# Antibody Fv against a Fic-like C-terminal domain from Noviherbaspirillum saxi

The starting design is an antibody Fv that sits across a largely helical surface of its target, the Fic-like C-terminal domain-containing protein of Noviherbaspirillum saxi. All structures and effects on binding here are computed, and nothing has been assayed.

Target sequence: MDVTVEVAALLQVIQGNIPIPAMQAAMGLRNAEHFRKAYLAPAMTAGYLEMTLPDTPRSTRQRYRLTPLCLQRQRDLKGKP

Starting design: VH: EVQLQQSGPVLVKPGASVKISCKASGYTFTDYNIHWVRQSNGKSLEWIGRIDPEDGETSYKHNFKDKASLTVDKSSSTAYMELHSLTSEDSAVYYCARMFLEYWGQGTTLTVSS VL: QAVVTQESALTTSPGETVTLTCRSSTGIGAGNHILNWVQEKPDHLFTGLIAGTSARVPGVPARFSGSLIGDKAALTITGAQTEDEAIYFCALLGVTPSVFGGGTKLTVL

Predicted starting complex, target first:
Amino acid sequence: MDVTVEVAALLQVIQGNIPIPAMQAAMGLRNAEHFRKAYLAPAMTAGYLEMTLPDTPRSTRQRYRLTPLCLQRQRDLKGKP
Amino acid sequence: EVQLQQSGPVLVKPGASVKISCKASGYTFTDYNIHWVRQSNGKSLEWIGRIDPEDGETSYKHNFKDKASLTVDKSSSTAYMELHSLTSEDSAVYYCARMFLEYWGQGTTLTVSS
Amino acid sequence: QAVVTQESALTTSPGETVTLTCRSSTGIGAGNHILNWVQEKPDHLFTGLIAGTSARVPGVPARFSGSLIGDKAALTITGAQTEDEAIYFCALLGVTPSVFGGGTKLTVL
């Protein structure tokens, strides 16, 4: 996958449907603005991460998951020698 | 350009304490954790611990919990590792590295000699 | 605590493709860890190559790539150069303790 080191690391810690505070905890990052700018937004823009509730983006129940594109690209990495 | 500049080599006697510094530049210091790693004779690497410069939260490998103390000074963008109760077994080269091991300091050689 | 295993030494020639591997006793690709590759050159010069299994650190030559092969992480050098002679470590971060492999000495003859 052709992503930054920040995004690649984020994608490796995501399991299932995960809220932002849990993603930050898994990354060991306390600065929410930095996390959104360097990790979350680029991962979503690249099409590797998506909201589970896209119609209510600010919902307190919002979760995020790896997209089918991300899962396919991860499978492609495993298939390469 | 991201740089991690470590303090110079140290020669001390057993039982001493030393404080190694790691000055960061070229990025926002509080955005990335700092790992500390040592390389002993035989070239193996051993993770010591990491610190979050934002709030000073630390995590240590079990055998370093009483040996090392990690701190930061946000105003100078500097991470510190203090090593306590030194023995000859602690002689090694010590490194700081940024969060994903992407950028490393030049190393600090510690020699503990009677 | 995970045990991370690498080949102790490999030899290649300029222009060849060589693959270094990294295996973890707790498995590669289980969540909550970040797999990284680091290069050590003479006089203790450490540089990061790959983070997150496959992302090249800025400035790292494109001949370095990271992937997974079976249950192992892999670092592939496509078209090895004489300056690639070094020791290569893999590391698992994001867990406590974080763990390094024993390193692979790559010789380029």

Residues are numbered sequentially along each chain, not by an antibody scheme. Heavy-chain CDR-H1 meets target E6, G28 and H34, while acidic CDR-H2 residues gather around target R30. In CDR-H3, M99 and F100 rest against target L29 and M27, respectively. The light chain covers the helix carrying target V5, A9, Q12 and V13, and reaches the C-terminal end near L77.

Each mutant is made from, and compared with, the best design so far, called the incumbent.

## Heavy-chain D31→Y and E57→D, light-chain N32→G

When these three mutations are applied, binding is predicted to strengthen. In CDR-H1, heavy-chain Y31 still lies against target H34 but gives up the aspartate's hydrogen bond. In CDR-H2, the shorter heavy-chain D57 keeps the salt bridge to target R30 and now also packs against it.

Light-chain N32, in CDR-L1, only grazes target Q12, V13 and Q15, whereas G32 forms a backbone-to-backbone hydrogen bond with Q12. Glycine may let the loop approach the helix more closely, but the gain cannot be assigned to any one mutation. This mutant becomes the incumbent.

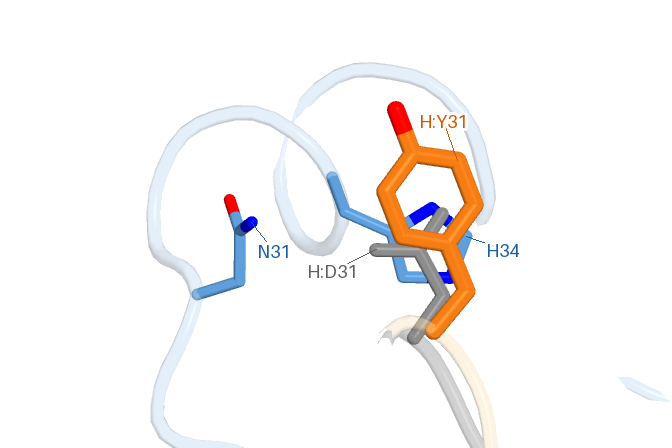
Heavy-chain D31→Y beside target N31 and H34, with the old side chain in gray, the new one in orange and target residues in blue. Each close-up shows one of several predicted models, with close polar atoms joined by dashes; a bond that most other predictions lack is treated as absent in the text.

## Light-chain A30→G

The modelled effect of light-chain A30→G on binding is essentially nil. This CDR-L1 alanine has no stable contact with the target, and glycine only brushes target Q12 and Q15. Light-chain I34 also loses its contact with target M27. The methyl group appears to matter little, and the incumbent stays.

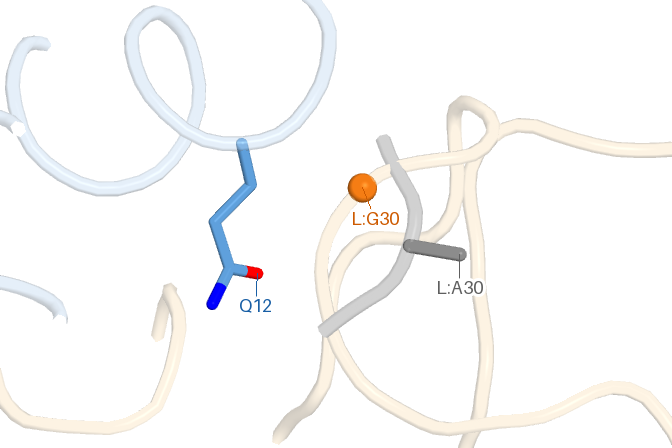
Light-chain A30→G, shown with target Q12.

## Light-chain G94→I

Should the binder carry light-chain G94→I, its predicted affinity rises. The CDR-L3 glycine scarcely reaches target A26, while isoleucine packs against target M27. A branched hydrocarbon suits methionine's nonpolar side chain and plausibly fills space that glycine leaves empty. The gain comes even though the backbone hydrogen bond between light-chain G52 and target Q12 is absent from this model. I94 is carried forward.

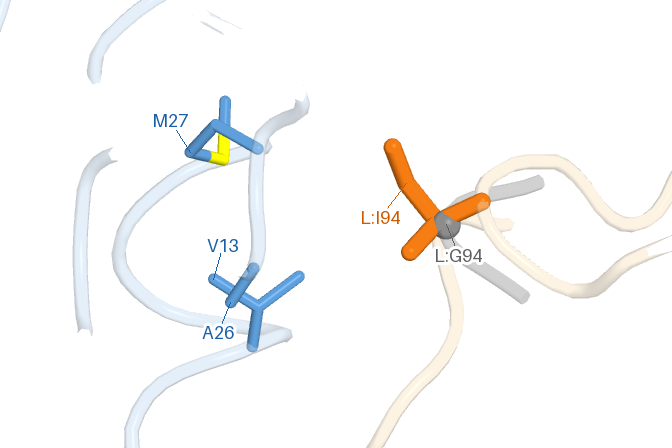
Light-chain G94→I with target V13, A26 and M27.

## Light-chain A55→Y

Next is light-chain A55→Y, which is predicted to hurt binding badly. In the incumbent, this CDR-L2 alanine sits against target V5. The mutant yields no reliable bound arrangement, so there are no new contacts to interpret. A likely explanation is that a space suited to a methyl group cannot take a phenol ring. A55 stays.

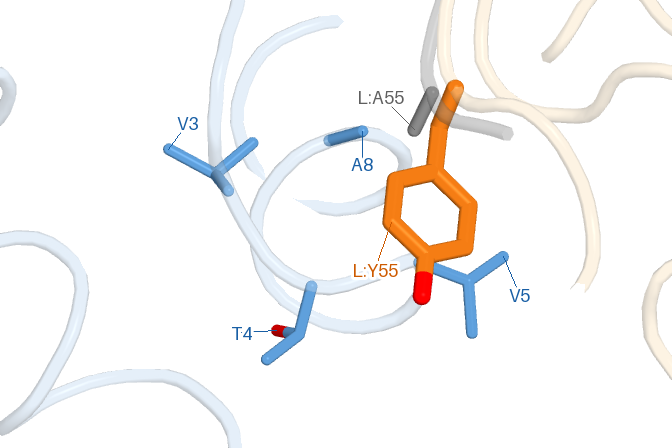
Light-chain A55→Y with target V3, T4, V5 and A8.

## Light-chain V57→F

With light-chain V57→F, the hold on the target is expected to weaken. The CDR-L2 valine makes only glancing contact with target V5, and phenylalanine packs against it properly. Heavy-chain E54 also gains contact with target N31. These added contacts do not explain the loss, although this is another case of a larger side chain faring poorly near target V5. The mutation is dropped.

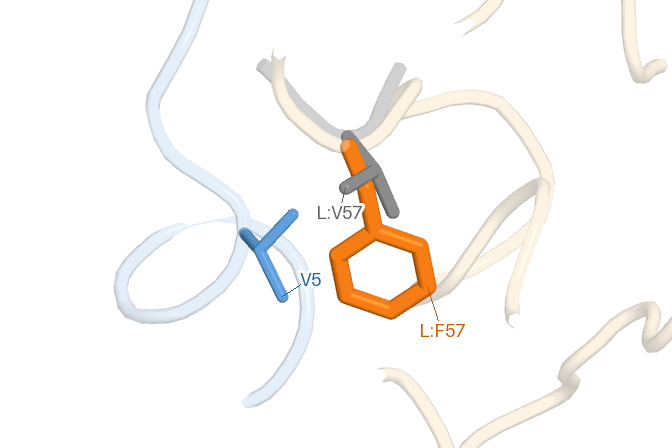
Light-chain V57→F beside target V5.

## Heavy-chain F100→H

Heavy-chain F100→H greatly improves predicted binding. The CDR-H3 phenylalanine lies among target V5, E6, A9, M27 and Y39. Histidine keeps only Y39 as a partner, but hydrogen-bonds to it as well as packing against it.

Imidazole is a smaller ring with nitrogens that can pair with a tyrosine hydroxyl, and it may suit this partly polar site better. Neighbouring loops gain too: heavy-chain Y31 contacts target N31, heavy-chain Y32 contacts target H34, and heavy-chain E54 hydrogen-bonds to target N31. Part of the benefit may therefore come from better seating of the heavy chain. This mutant is the new incumbent.

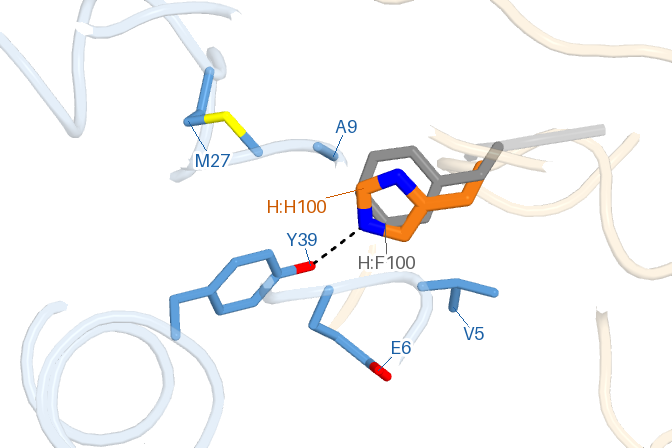
Heavy-chain F100→H with target V5, E6, A9, M27 and Y39.

## Heavy-chain Y31→D

If heavy-chain Y31→D restores the starting residue, computed affinity holds steady. Tyrosine packs against target N31 and H34, while aspartate hydrogen-bonds to both and stays against H34. Heavy-chain T30 gains a backbone hydrogen bond to target N31 as heavy-chain E54 loses its bond to that residue.

Ring packing and polar bonding seem interchangeable here. This hints that Y31 is not the source of the first mutant's gain, though the background has since changed. The incumbent keeps Y31.

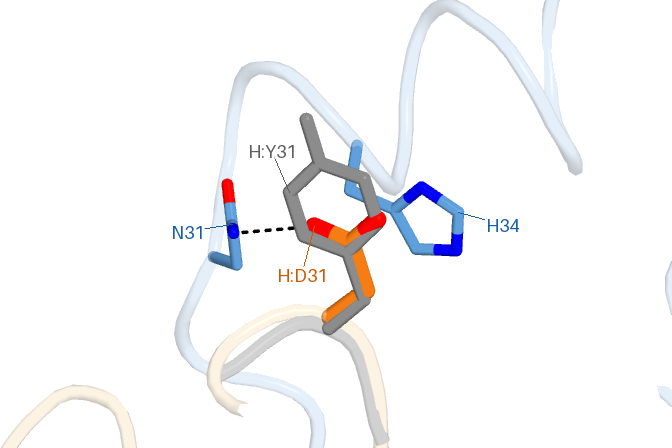
Heavy-chain Y31→D with target N31 and H34.

## Light-chain T53→L

Light-chain T53→L makes no real difference to predicted binding. The CDR-L2 threonine hydrogen-bonds to target Q12, which leucine's side chain cannot do, and leucine only skims Q12 and target L77. The bond from light-chain G52 to target Q12, present again in the incumbent, also goes. A new backbone-to-backbone hydrogen bond between light-chain framework L68 and target G79 may compensate, or the lost bonds may contribute little. T53 is retained.

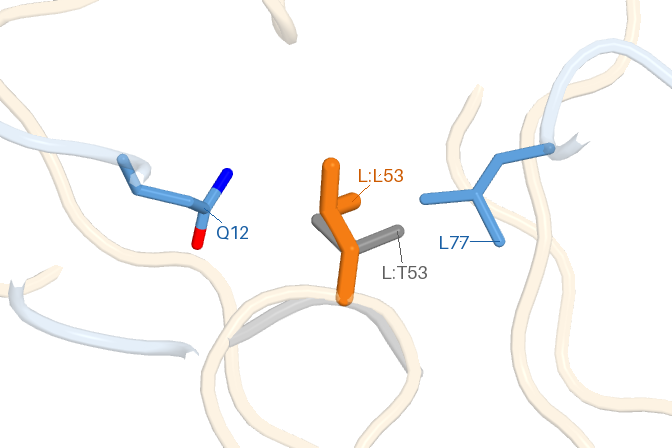
Light-chain T53→L with target Q12 and L77.

## Heavy-chain Y31→P and Y32→R, light-chain G32→S

When these mutations are applied together, binding is expected to weaken sharply. Heavy-chain P31 keeps contact with target H34 but not target N31. Heavy-chain R32 also stays against H34, yet loses the tyrosine's hydrogen bond and packing with target E6, and forms no salt bridge despite its complementary charge.

Light-chain S32 lacks glycine's backbone bond to target Q12 and just grazes target Q15. Light-chain G52 loses its bond to Q12 as well. With losses on both chains, no single mutation can be blamed, and none is kept.

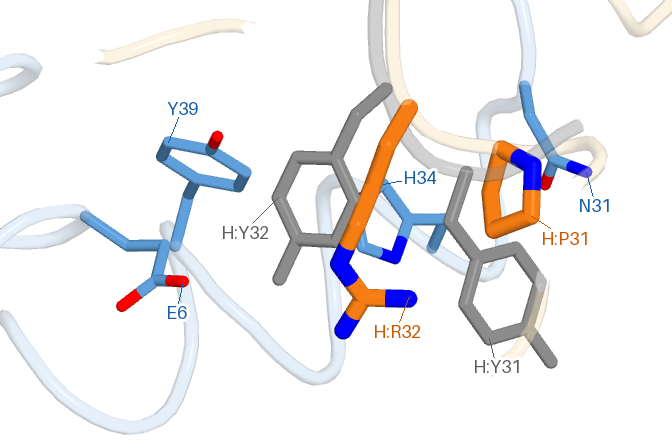
Heavy-chain Y31→P and Y32→R with target E6, N31, H34 and Y39.

## Light-chain I34→S

What light-chain I34→S does to modelled binding is essentially nothing. The CDR-L1 isoleucine covers target A9, V13 and M27, while serine reaches only A9. Losing this much nonpolar packing would usually carry a cost, and the contacts do not show why it is tolerated. The incumbent keeps I34.

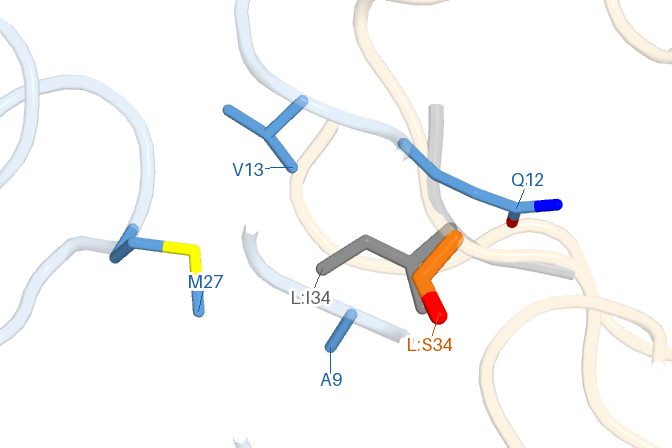
Light-chain I34→S with target A9, Q12, V13 and M27.

## Light-chain A30→G in the I94 and H100 background

Should this later incumbent carry light-chain A30→G, its predicted affinity again holds steady. Alanine has no lasting target contact, and glycine merely brushes target Q15. The backbone bond between light-chain L68 and target G79 appears here too, without evident benefit. Light-chain position 30 seems peripheral in both backgrounds, and A30 stays.

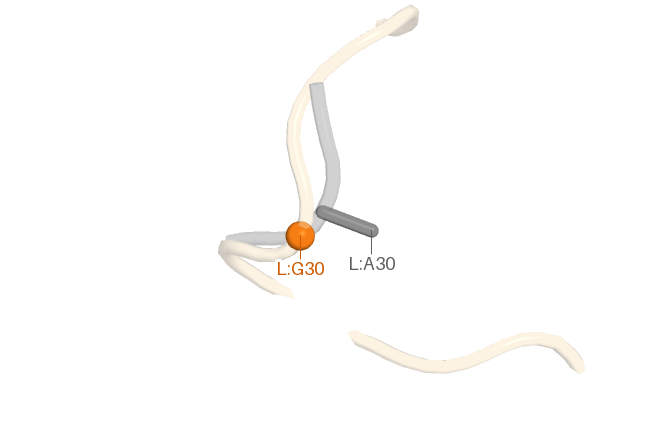
Light-chain A30→G, with no target residue close enough to be drawn.

## Heavy-chain Y32→A

Consider heavy-chain Y32→A, which is predicted to hurt binding. The CDR-H1 tyrosine hydrogen-bonds to target E6 and packs against both E6 and target H34. Alanine is too short to hold either, and the bond gained between light-chain L68 and target G79 does not make up the difference. Because ring and hydroxyl go together, this mutant cannot separate their roles. Y32 stays.

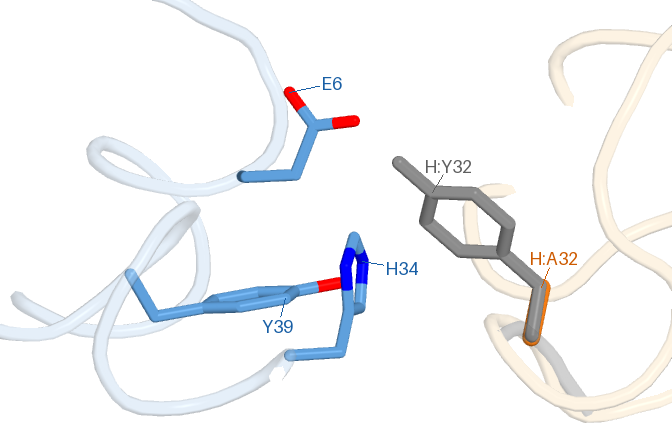
Heavy-chain Y32→A with target E6, H34 and Y39.

## Heavy-chain Y32→F

When heavy-chain Y32→F removes only the hydroxyl, binding is also expected to weaken. Phenylalanine still packs against target H34 but loses both the hydrogen bond and the packing with target E6. Heavy-chain M99 loses contact with target M27 as well.

The ring alone thus appears insufficient. Alanine, phenylalanine and the arginine tried in combination all fail to engage target E6, which points to the bond between hydroxyl and carboxylate as an anchor. The incumbent is unchanged.

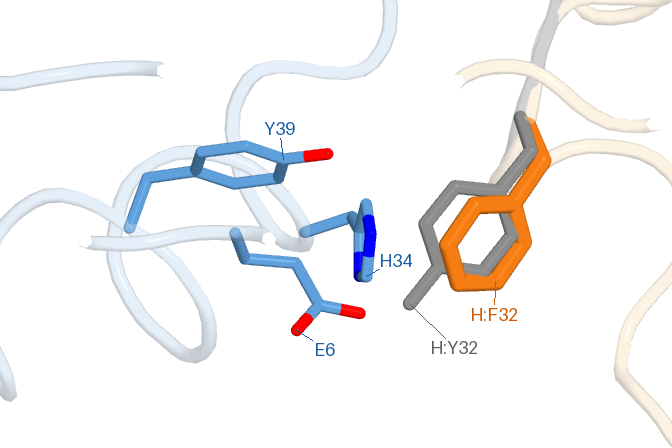
Heavy-chain Y32→F with target E6, H34 and Y39.

## Heavy-chain E54→T and D57→Y, light-chain G52→H

This combination greatly reduces predicted binding. In CDR-H2, heavy-chain E54 packs against target R30 and N31 and hydrogen-bonds to N31, whereas threonine hardly reaches N31. Heavy-chain Y57 stays against target R30 but cannot form the salt bridge. In CDR-L2, light-chain H52 trades glycine's backbone bond to target Q12 for packing on target V5, A8 and A9.

Elsewhere, heavy-chain T30 and H100 and light-chain I34 gain contacts, while heavy-chain Y31 and M99 lose some and light-chain G32 loses its bond to target Q12. Less negative charge around R30 and extra bulk against the helix are both plausible causes, and this mutant cannot distinguish them. It is set aside.

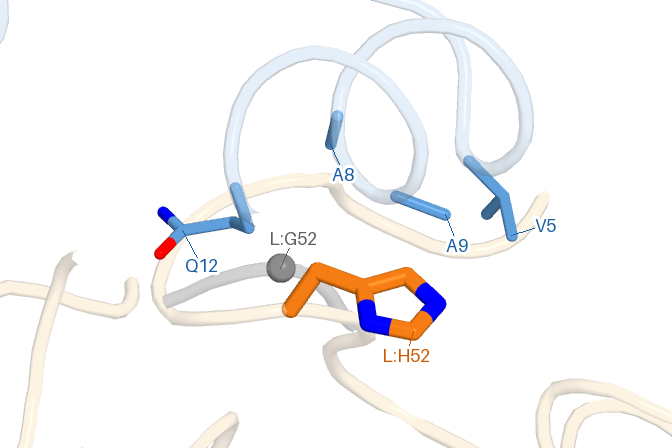
Light-chain G52→H with target V5, A8, A9 and Q12.

## Heavy-chain Y31→G and H100→R, light-chain G32→L

Should the binder carry these three mutations, its predicted affinity falls steeply. They replace heavy-chain Y31, which packs against target N31 and H34, heavy-chain H100, which bonds to target Y39, and light-chain G32, which bonds to the backbone of target Q12. No dependable pose emerges for the mutant. Arginine may be too long for the histidine site, or leucine may push CDR-L1 off the helix, but neither idea is tested alone. The incumbent stands.

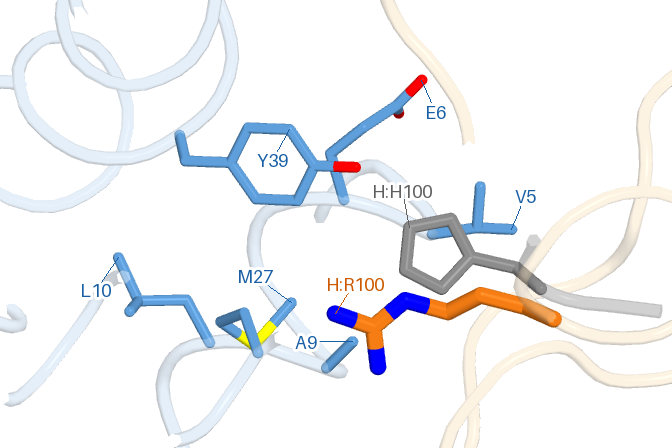
Heavy-chain H100→R laid onto the incumbent's pose, with target V5, E6, A9, L10, M27 and Y39.

## The final design

The best design overall carries heavy-chain D31→Y, E57→D and F100→H with light-chain N32→G and G94→I. It is predicted to bind far better than the starting design, and its interface is modelled with confidence. The contact between light-chain I94 and target M27, seen when that mutation is introduced, is not evident in the final model.

Final design: VH: EVQLQQSGPVLVKPGASVKISCKASGYTFTYYNIHWVRQSNGKSLEWIGRIDPEDGDTSYKHNFKDKASLTVDKSSSTAYMELHSLTSEDSAVYYCARMHLEYWGQGTTLTVSS VL: QAVVTQESALTTSPGETVTLTCRSSTGIGAGGHILNWVQEKPDHLFTGLIAGTSARVPGVPARFSGSLIGDKAALTITGAQTEDEAIYFCALLIVTPSVFGGGTKLTVL

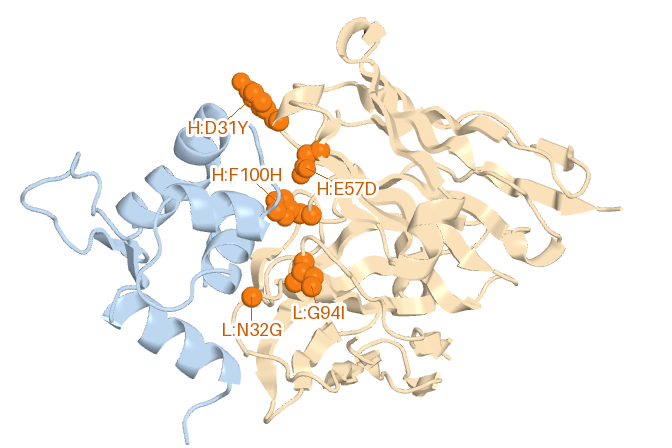
The final complex, with the target in pale blue, the binder in pale orange and side chains that differ from the start as orange spheres.

## What this target wants from a binder

The predictions most clearly favor rings that can also hydrogen-bond: histidine at heavy-chain 100 for target Y39, and tyrosine at heavy-chain 32 for target E6 and H34. They also favor isoleucine over glycine at light-chain 94, near target M27.

The best models surround target R30 with acidic residues at heavy-chain 52, 54, 55 and 57, and place glycine at light-chain 32 and 52 for backbone bonds to target Q12. Support for these choices is less direct, since none is changed in isolation.

There is more latitude at heavy-chain 31 (tyrosine or aspartate), light-chain 30 (alanine or glycine), light-chain 34 (isoleucine or serine) and light-chain 53 (threonine or leucine).

The predictions argue against losing the hydroxyl at heavy-chain 32, and against aromatic bulk at light-chain 55 or 57, near target V5. On this surface they favor a well-placed polar group and a fitting size over simply adding contact.